Biochemist: What are the two sequences?

Structural biologist: The target is a TY-Chap central domain-containing protein from unclassified Actinomycetes, possibly just one domain of it: MTLIPNLVEQIPGRVLELGVEELRESLREILFNLDSAVEDLADGTMRIAYNNTAVFVDVGAQALGESIVRTLVTIASPVLREVVISSPLCEWIATNGWRYVFGHVTLDAFMGIGEIEFQHRLLGEHLEADEFEASVLAVVGTADQLVETLQARFGGLRYTD

The starting design is a 78-residue helical minibinder: MEVDKSILYRARKKFREGAKELMEQGGSEEERGEKLVELLRENADKEYQEEILRQASEKYNPGVFEIALRILRERRAQ

Co-folded model of the target and the binder:
């Protein structure tokens, strides 16, 4: 069952793709004003480096249900990689990872090794510049603070390592 | 050759996501090794592919990543 009601208009894939490119360019201007060193990666992701992390911004189409496709902006900052999975880590994530006004902590575990990010997602249609800018700053700032806190408890490597 | 940390980070993340799904599927280790190489071609530029598999084979240590690394190297030797 989708979390989005069927009240929403369907957006054709071609129209949505055109909106994705226009939005990416608009967001790039905002990112450039935040930091003129913003970089475009080969996959279309935009990045700003900051202290012990970076913030990555991706714009794409996302299916939210069988008949609903929307432009989605994903703002993510790495926190730690190569973290050994443990019960204390999982407990910390489960009890603390959701308590942020913007974004949440993710733990992606594979064969006993975890990667931790801080992420926030926005719908792209009608996204306001102030909301996007605030979200970018909140994500990268929170991730930067979490790098030191979580590495001290759980080990692992920083994005910059 | 030098490796760009941002490009490697993104490619490694995409490869890891696909590999996780692939490991849930059945098949021989040789078949899965071949699928890992194809996944890598889809998610990483040629210059980063060997480093990604080398790190995976050391970090996760299932034989399938070593098989994928062998397959990648054999294809490049041709």

All the structures and binding effects here are computed, not measured.

Biochemist: Where does the binder sit?

Structural biologist: Its first helix lies across the target's strands and adjoining loops. One end meets the target's Leu41, Asp43, Arg47 and Phe56, while farther along it passes the acidic Glu117, Glu115 and Asp108. The binder's third and fourth helices reach the target's Phe110 and Met111.

Biochemist: How would binding shift if the binder took on lysine 5 to serine and phenylalanine 65 to aspartate?

Structural biologist: It would likely weaken sharply. The binder's Lys5, in the first helix, hydrogen-bonds to the backbone of the target's Thr160, and Phe65, in the fourth, rests against the target's Phe110 and Met111. The variant has no reliable placement. A charge beside those greasy residues is plausibly costly, but either swap could be responsible. We keep the starting design as the parent sequence, the best so far.

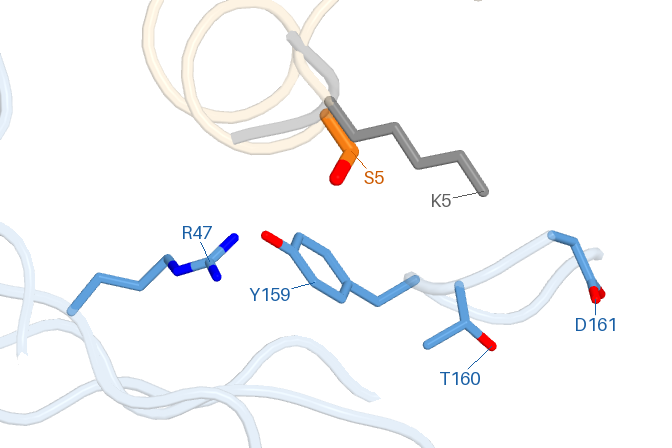
Lysine 5 to serine near the target's Arg47, Tyr159, Thr160 and Asp161, with the old side chain gray, the new one orange and target residues blue. Each close-up shows one of several predicted models, with close polar atoms joined by dashes; the description keeps to bonds found in a majority of the models.

Biochemist: With arginine 10 to glutamine and tyrosine 60 to phenylalanine, would the complex be more or less stable?

Structural biologist: Less stable, by prediction, so both are dropped. The binder's Arg10, in the first helix, forms a salt bridge with the target's Asp43, hydrogen-bonds to Thr45 and touches Phe56. Its Tyr60, in the third helix, covers the target's Phe110, Met111 and Ile113. Losing the charge or the hydroxyl might matter, but the variant's pose is too uncertain to read.

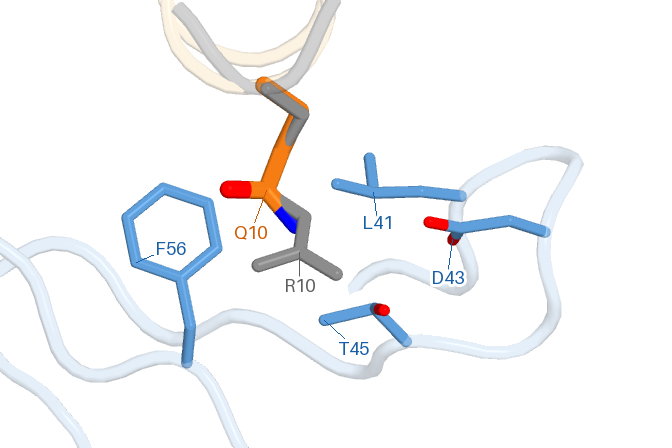
Arginine 10 to glutamine beside the target's Leu41, Asp43, Thr45 and Phe56.

Biochemist: After arginine 10 to lysine, does the binder attach better?

Structural biologist: No, it is predicted to attach about as before. Lysine keeps the salt bridge to the target's Asp43 and lies along Thr45 and Phe56. It loses the Thr45 hydrogen bond but reaches Leu41, apparently an even trade. The parent sequence stays.

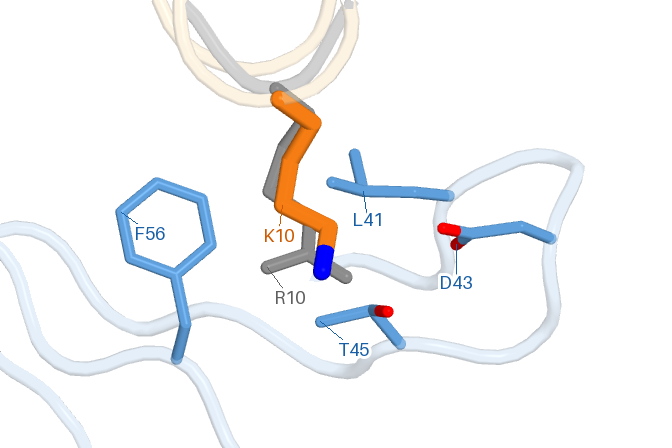
Arginine 10 to lysine among the target's Leu41, Asp43, Thr45 and Phe56.

Biochemist: Does arginine 10 to lysine together with lysine 20 to arginine improve complementarity?

Structural biologist: Yes, modelled binding improves, and this becomes the parent sequence. The binder's Lys10 now makes the Thr45 hydrogen bond too, though its Met23 loses the target's Met111. Farther along the first helix, Arg20 does what lysine did: it pairs with the target's Asp108, hydrogen-bonds to the Ala109 backbone and leans on Phe110. Since Lys10 alone was neutral, Arg20 probably makes the difference, perhaps because its flat guanidinium group serves those partners better.

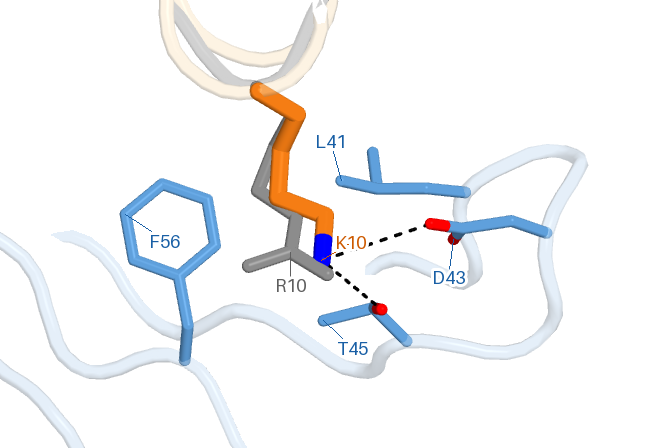
Arginine 10 to lysine, one of this variant's swaps, with the target's Leu41, Asp43, Thr45 and Phe56.

Biochemist: What is the expected outcome of arginine 16 to asparagine?

Structural biologist: Probably diminished binding, so we keep arginine. From the first helix, the binder's Arg16 forms salt bridges with the target's Asp108 and Glu115, hydrogen-bonds to the backbone at Asp108 and Ile113, and touches Phe110. With asparagine, no dependable pose emerges. It is presumably too short, and lacks the charge, for that network.

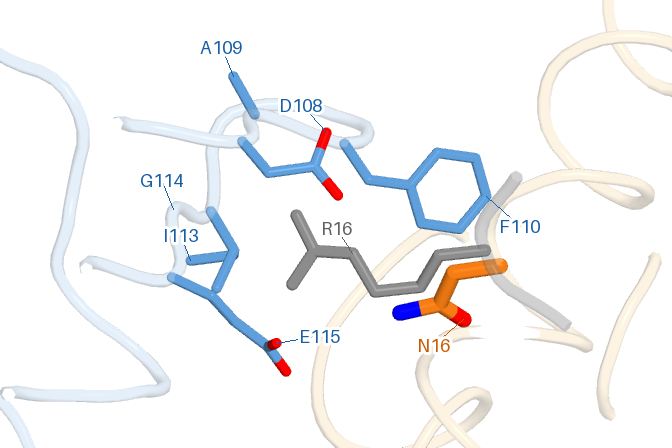
Arginine 16 to asparagine near the target's Asp108, Phe110, Ile113 and Glu115.

Biochemist: True or false: the arginine 16 to leucine variant would outperform the parent sequence.

Structural biologist: False, it is predicted to underperform badly and is set aside. Again the placement is uncertain. Leucine might lean on the target's Phe110, but it offers nothing to the carboxylates and backbone oxygens that arginine engages.

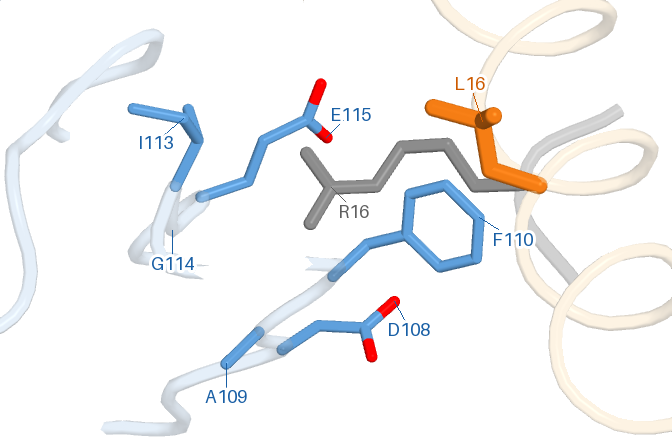
Arginine 16 to leucine near the target's Asp108, Phe110, Ile113 and Glu115.

Biochemist: How would binding shift with tyrosine 60 to phenylalanine and phenylalanine 65 to tryptophan?

Structural biologist: It would likely weaken, so neither is kept. Both original rings sit against the target's Phe110 and Met111, and the variant cannot be placed with any certainty. Being aromatic is apparently not enough. Tryptophan may crowd the patch, or the tyrosine hydroxyl may matter, but the pair cannot tell us which.

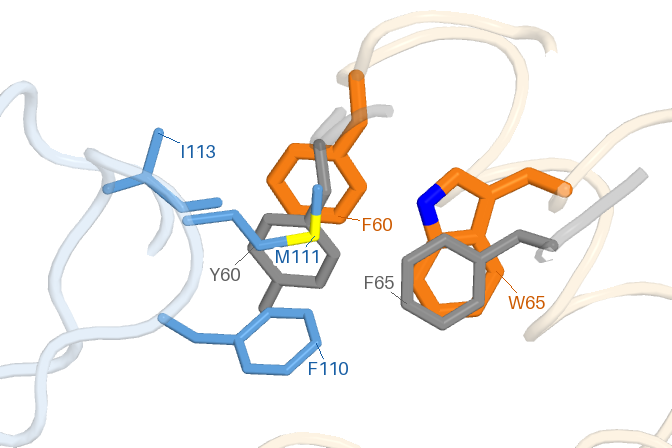
Tyrosine 60 to phenylalanine and phenylalanine 65 to tryptophan by the target's Phe110, Met111 and Ile113.

Biochemist: If leucine 22 to isoleucine went in, would the complex be more or less stable?

Structural biologist: More stable, as computed, and this is the new parent sequence. At this position in the binder's first helix, neither residue makes lasting contact with the target, so the contacts don't explain the gain. A change in the binder's internal packing is one possibility.

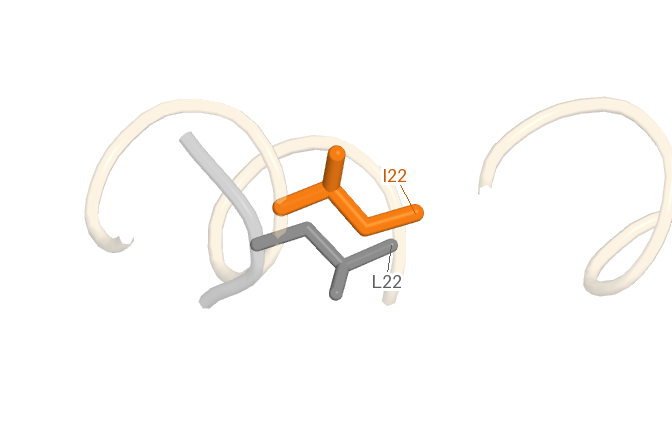
Leucine 22 to isoleucine, with no target residue near enough to draw.

Biochemist: Does the binder attach better after lysine 59 to isoleucine?

Structural biologist: Yes, it is predicted to attach better, and the swap carries forward. The binder's Lys59, in the third helix, forms a salt bridge with the target's Glu82. Isoleucine gives that up but still touches Glu82 and adds Ile113. Elsewhere, the binder's Lys5 reaches the target's Tyr159, and its Asp4 no longer sits close to the like-charged Glu39. An exposed salt bridge is often worth little in water, so extra nonpolar contact may be the better bargain.

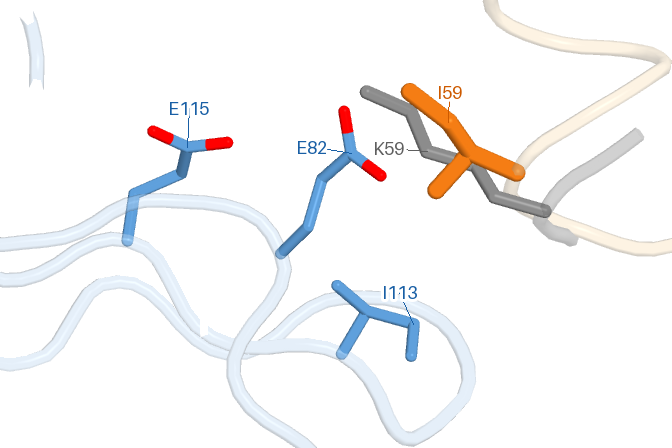
Lysine 59 to isoleucine beside the target's Glu82, Ile113 and Glu115.

Biochemist: Does arginine 16 to lysine with tyrosine 60 to leucine improve complementarity?

Structural biologist: No, predicted binding worsens greatly, and the parent sequence stands. The variant finds no settled pose. Lysine keeps the charge but may not span the target's Asp108 and Glu115 as arginine does, and leucine has less surface to lay over Phe110, Met111 and Ile113. Either could account for the loss.

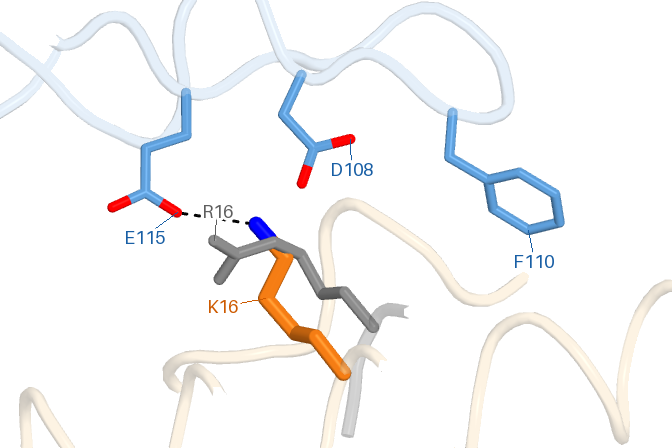
Arginine 16 to lysine near the target's Asp108, Phe110 and Glu115.

Biochemist: What should we expect from lysine 13 to asparagine plus arginine 16 to asparagine?

Structural biologist: Probably much diminished binding, so both are discarded. The binder's Lys13, a helical turn before Arg16, pairs with the target's Glu117, whereas Asn13 only grazes Glu115 and Glu117. Asn16 still touches Phe110 but loses the salt bridges to Asp108 and Glu115. This acidic stretch seems to need long, positive partners.

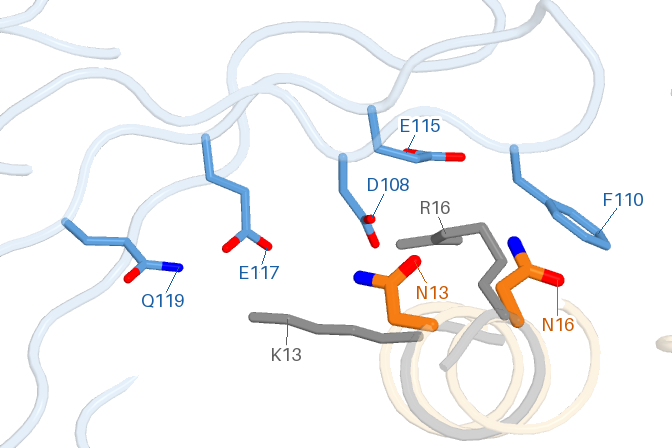
Lysine 13 to asparagine and arginine 16 to asparagine facing the target's Asp108, Phe110, Glu115 and Glu117.

Biochemist: True or false: arginine 16 to methionine with arginine 20 to alanine would beat the parent sequence.

Structural biologist: False, the prediction puts it far behind, and we keep both arginines. Each pairs with the target's Asp108 and touches Phe110. Methionine has length without charge, and alanine has neither. The pose is unresolved, but leaving Asp108 without those partners is a likely cause.

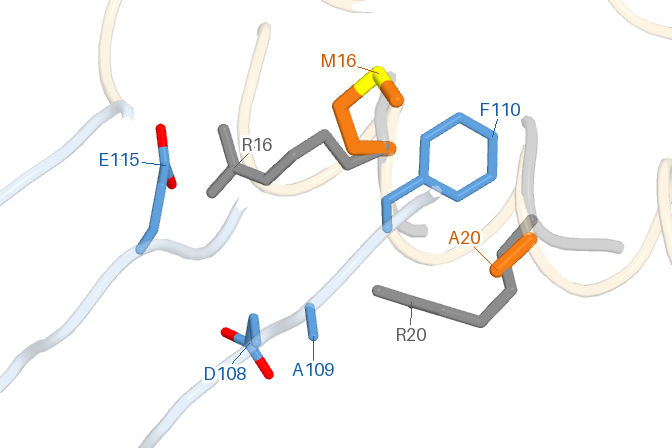
Arginine 16 to methionine and arginine 20 to alanine near the target's Asp108, Ala109, Phe110 and Glu115.

Biochemist: How would binding shift with arginine 20 to leucine?

Structural biologist: It would likely weaken a great deal, so arginine stays. Leucine still rests on the target's Phe110, but the Asp108 salt bridge and the Ala109 backbone hydrogen bond vanish. The binder's Arg16 picks up a hydrogen bond to the Asp108 backbone, apparently too little to compensate. This suggests that position 20 needs its charged tip as well as nonpolar contact.

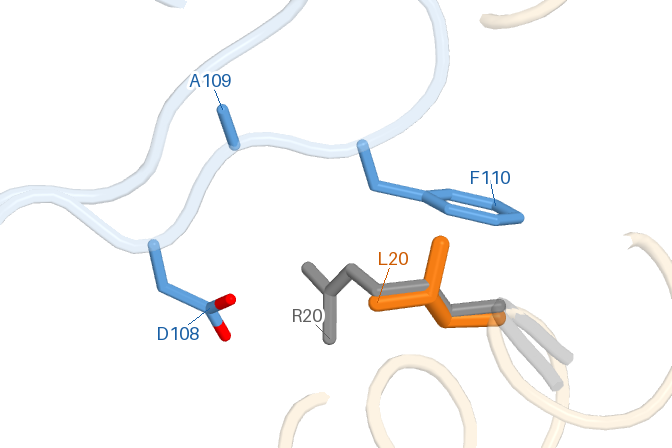
Arginine 20 to leucine beside the target's Asp108, Ala109 and Phe110.

Biochemist: With serine 6 to alanine and alanine 11 to leucine, is the complex more or less stable?

Structural biologist: More stable in the model, and both enter the parent sequence. The binder's Ala6 keeps serine's contacts with the target's Leu41, Arg47 and Phe56 but loses the hydrogen bonds to Arg47 and Tyr159. Position 11 has no persistent target contact before or after, and Arg16 loses its salt bridge to the target's Glu115. The contacts therefore don't explain the gain. Alanine favors helices more than serine does, and leucine might support the fold, but neither can take the credit alone.

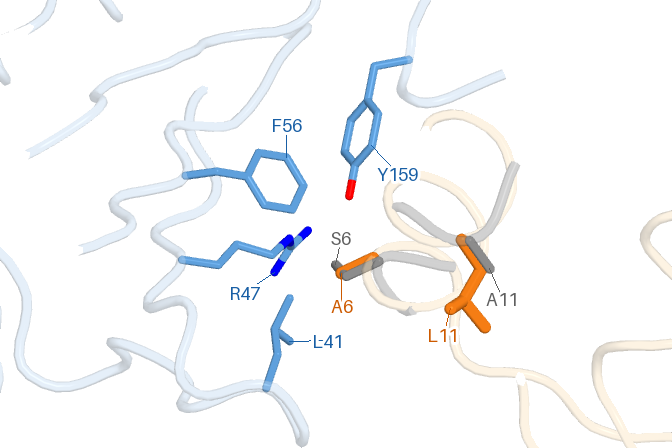
Serine 6 to alanine and alanine 11 to leucine, with the target's Leu41, Arg47, Phe56 and Tyr159.

Biochemist: After alanine 6 to leucine, does the binder attach better?

Structural biologist: No, it is expected to attach less well, so alanine remains. Leucine touches the target's Leu41 and Arg47 but loses Phe56, and the binder's Lys10 no longer lies against Thr45. Arg16 regains its Glu115 salt bridge and backbone hydrogen bonds, without rescuing the variant. The bulkier side chain may keep this end of the helix from seating closely.

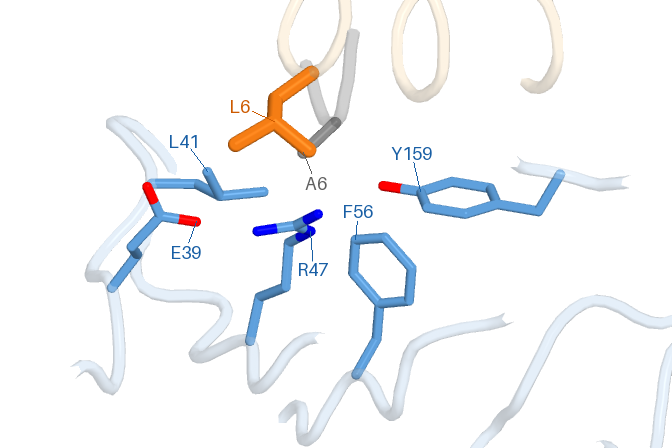
Alanine 6 to leucine among the target's Glu39, Leu41, Arg47, Phe56 and Tyr159.

Biochemist: Does arginine 20 to asparagine with tyrosine 60 to arginine improve complementarity?

Structural biologist: No, computed binding worsens severely, and neither is kept. Asn20 holds the hydrogen bond to the target's Ala109 backbone but loses Asp108 and Phe110. Arg60 merely brushes Met111 and Gly112, abandoning tyrosine's broad nonpolar contact. The binder's Lys13 now pairs with the target's Asp108, and its Arg16 moves to Glu82, suggesting that the whole binder has slipped.

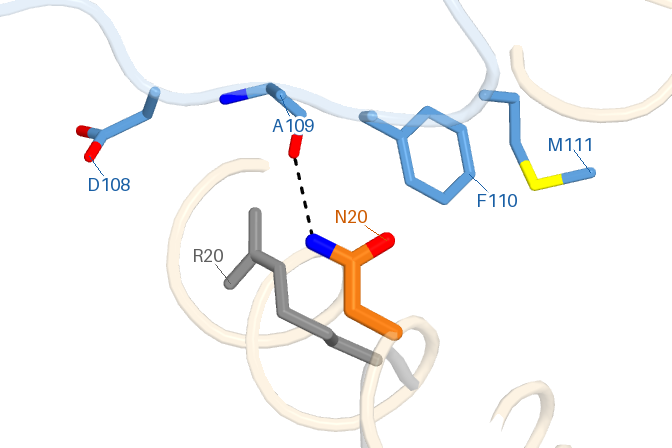
Arginine 20 to asparagine near the target's Asp108, Ala109, Phe110 and Met111.

Biochemist: Which design comes out best?

Structural biologist: The one carrying Ala6, Lys10, Leu11, Arg20, Ile22 and Ile59: MEVDKAILYKLRKKFREGAREIMEQGGSEEERGEKLVELLRENADKEYQEEILRQASEIYNPGVFEIALRILRERRAQ

It is predicted to bind far better than the starting design, and its interface is modelled with confidence.

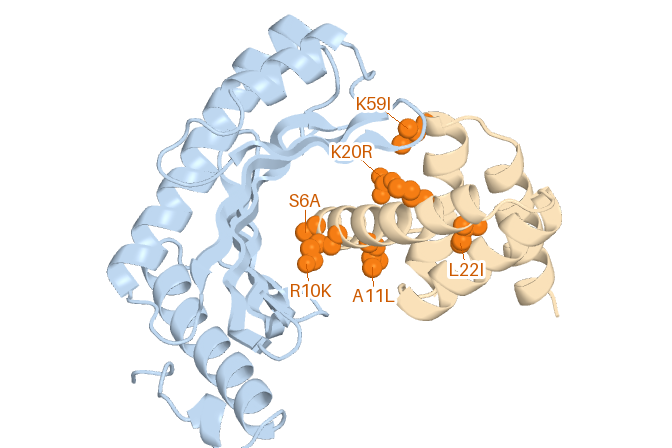
The final complex, with the target pale blue, the binder pale orange and side chains that differ from the start as orange spheres.

Biochemist: So what does this target want from a binder?

Structural biologist: The predictions favor long, positive side chains along the first helix: arginines at 16 and 20 for the target's Asp108 and Phe110, lysine at 13 for Glu117, and lysine or arginine at 10 for Asp43. They favor a small residue at 6, close to the target's Leu41, Arg47 and Phe56. The binder's Tyr9 also touches Phe56, though it was never varied.

The target's Phe110, Met111 and Ile113 appear to want nonpolar cover, supplied by the binder's Ala19, Met23, Ile59, Tyr60 and Phe65. Ile22 helps from outside the interface, and Leu11 may. The predictions argue against neutral residues at 16 or 20 and bulk at 6. They also suggest leaving Tyr60 and Phe65 alone, and especially avoiding charges there, although those positions only changed alongside other swaps.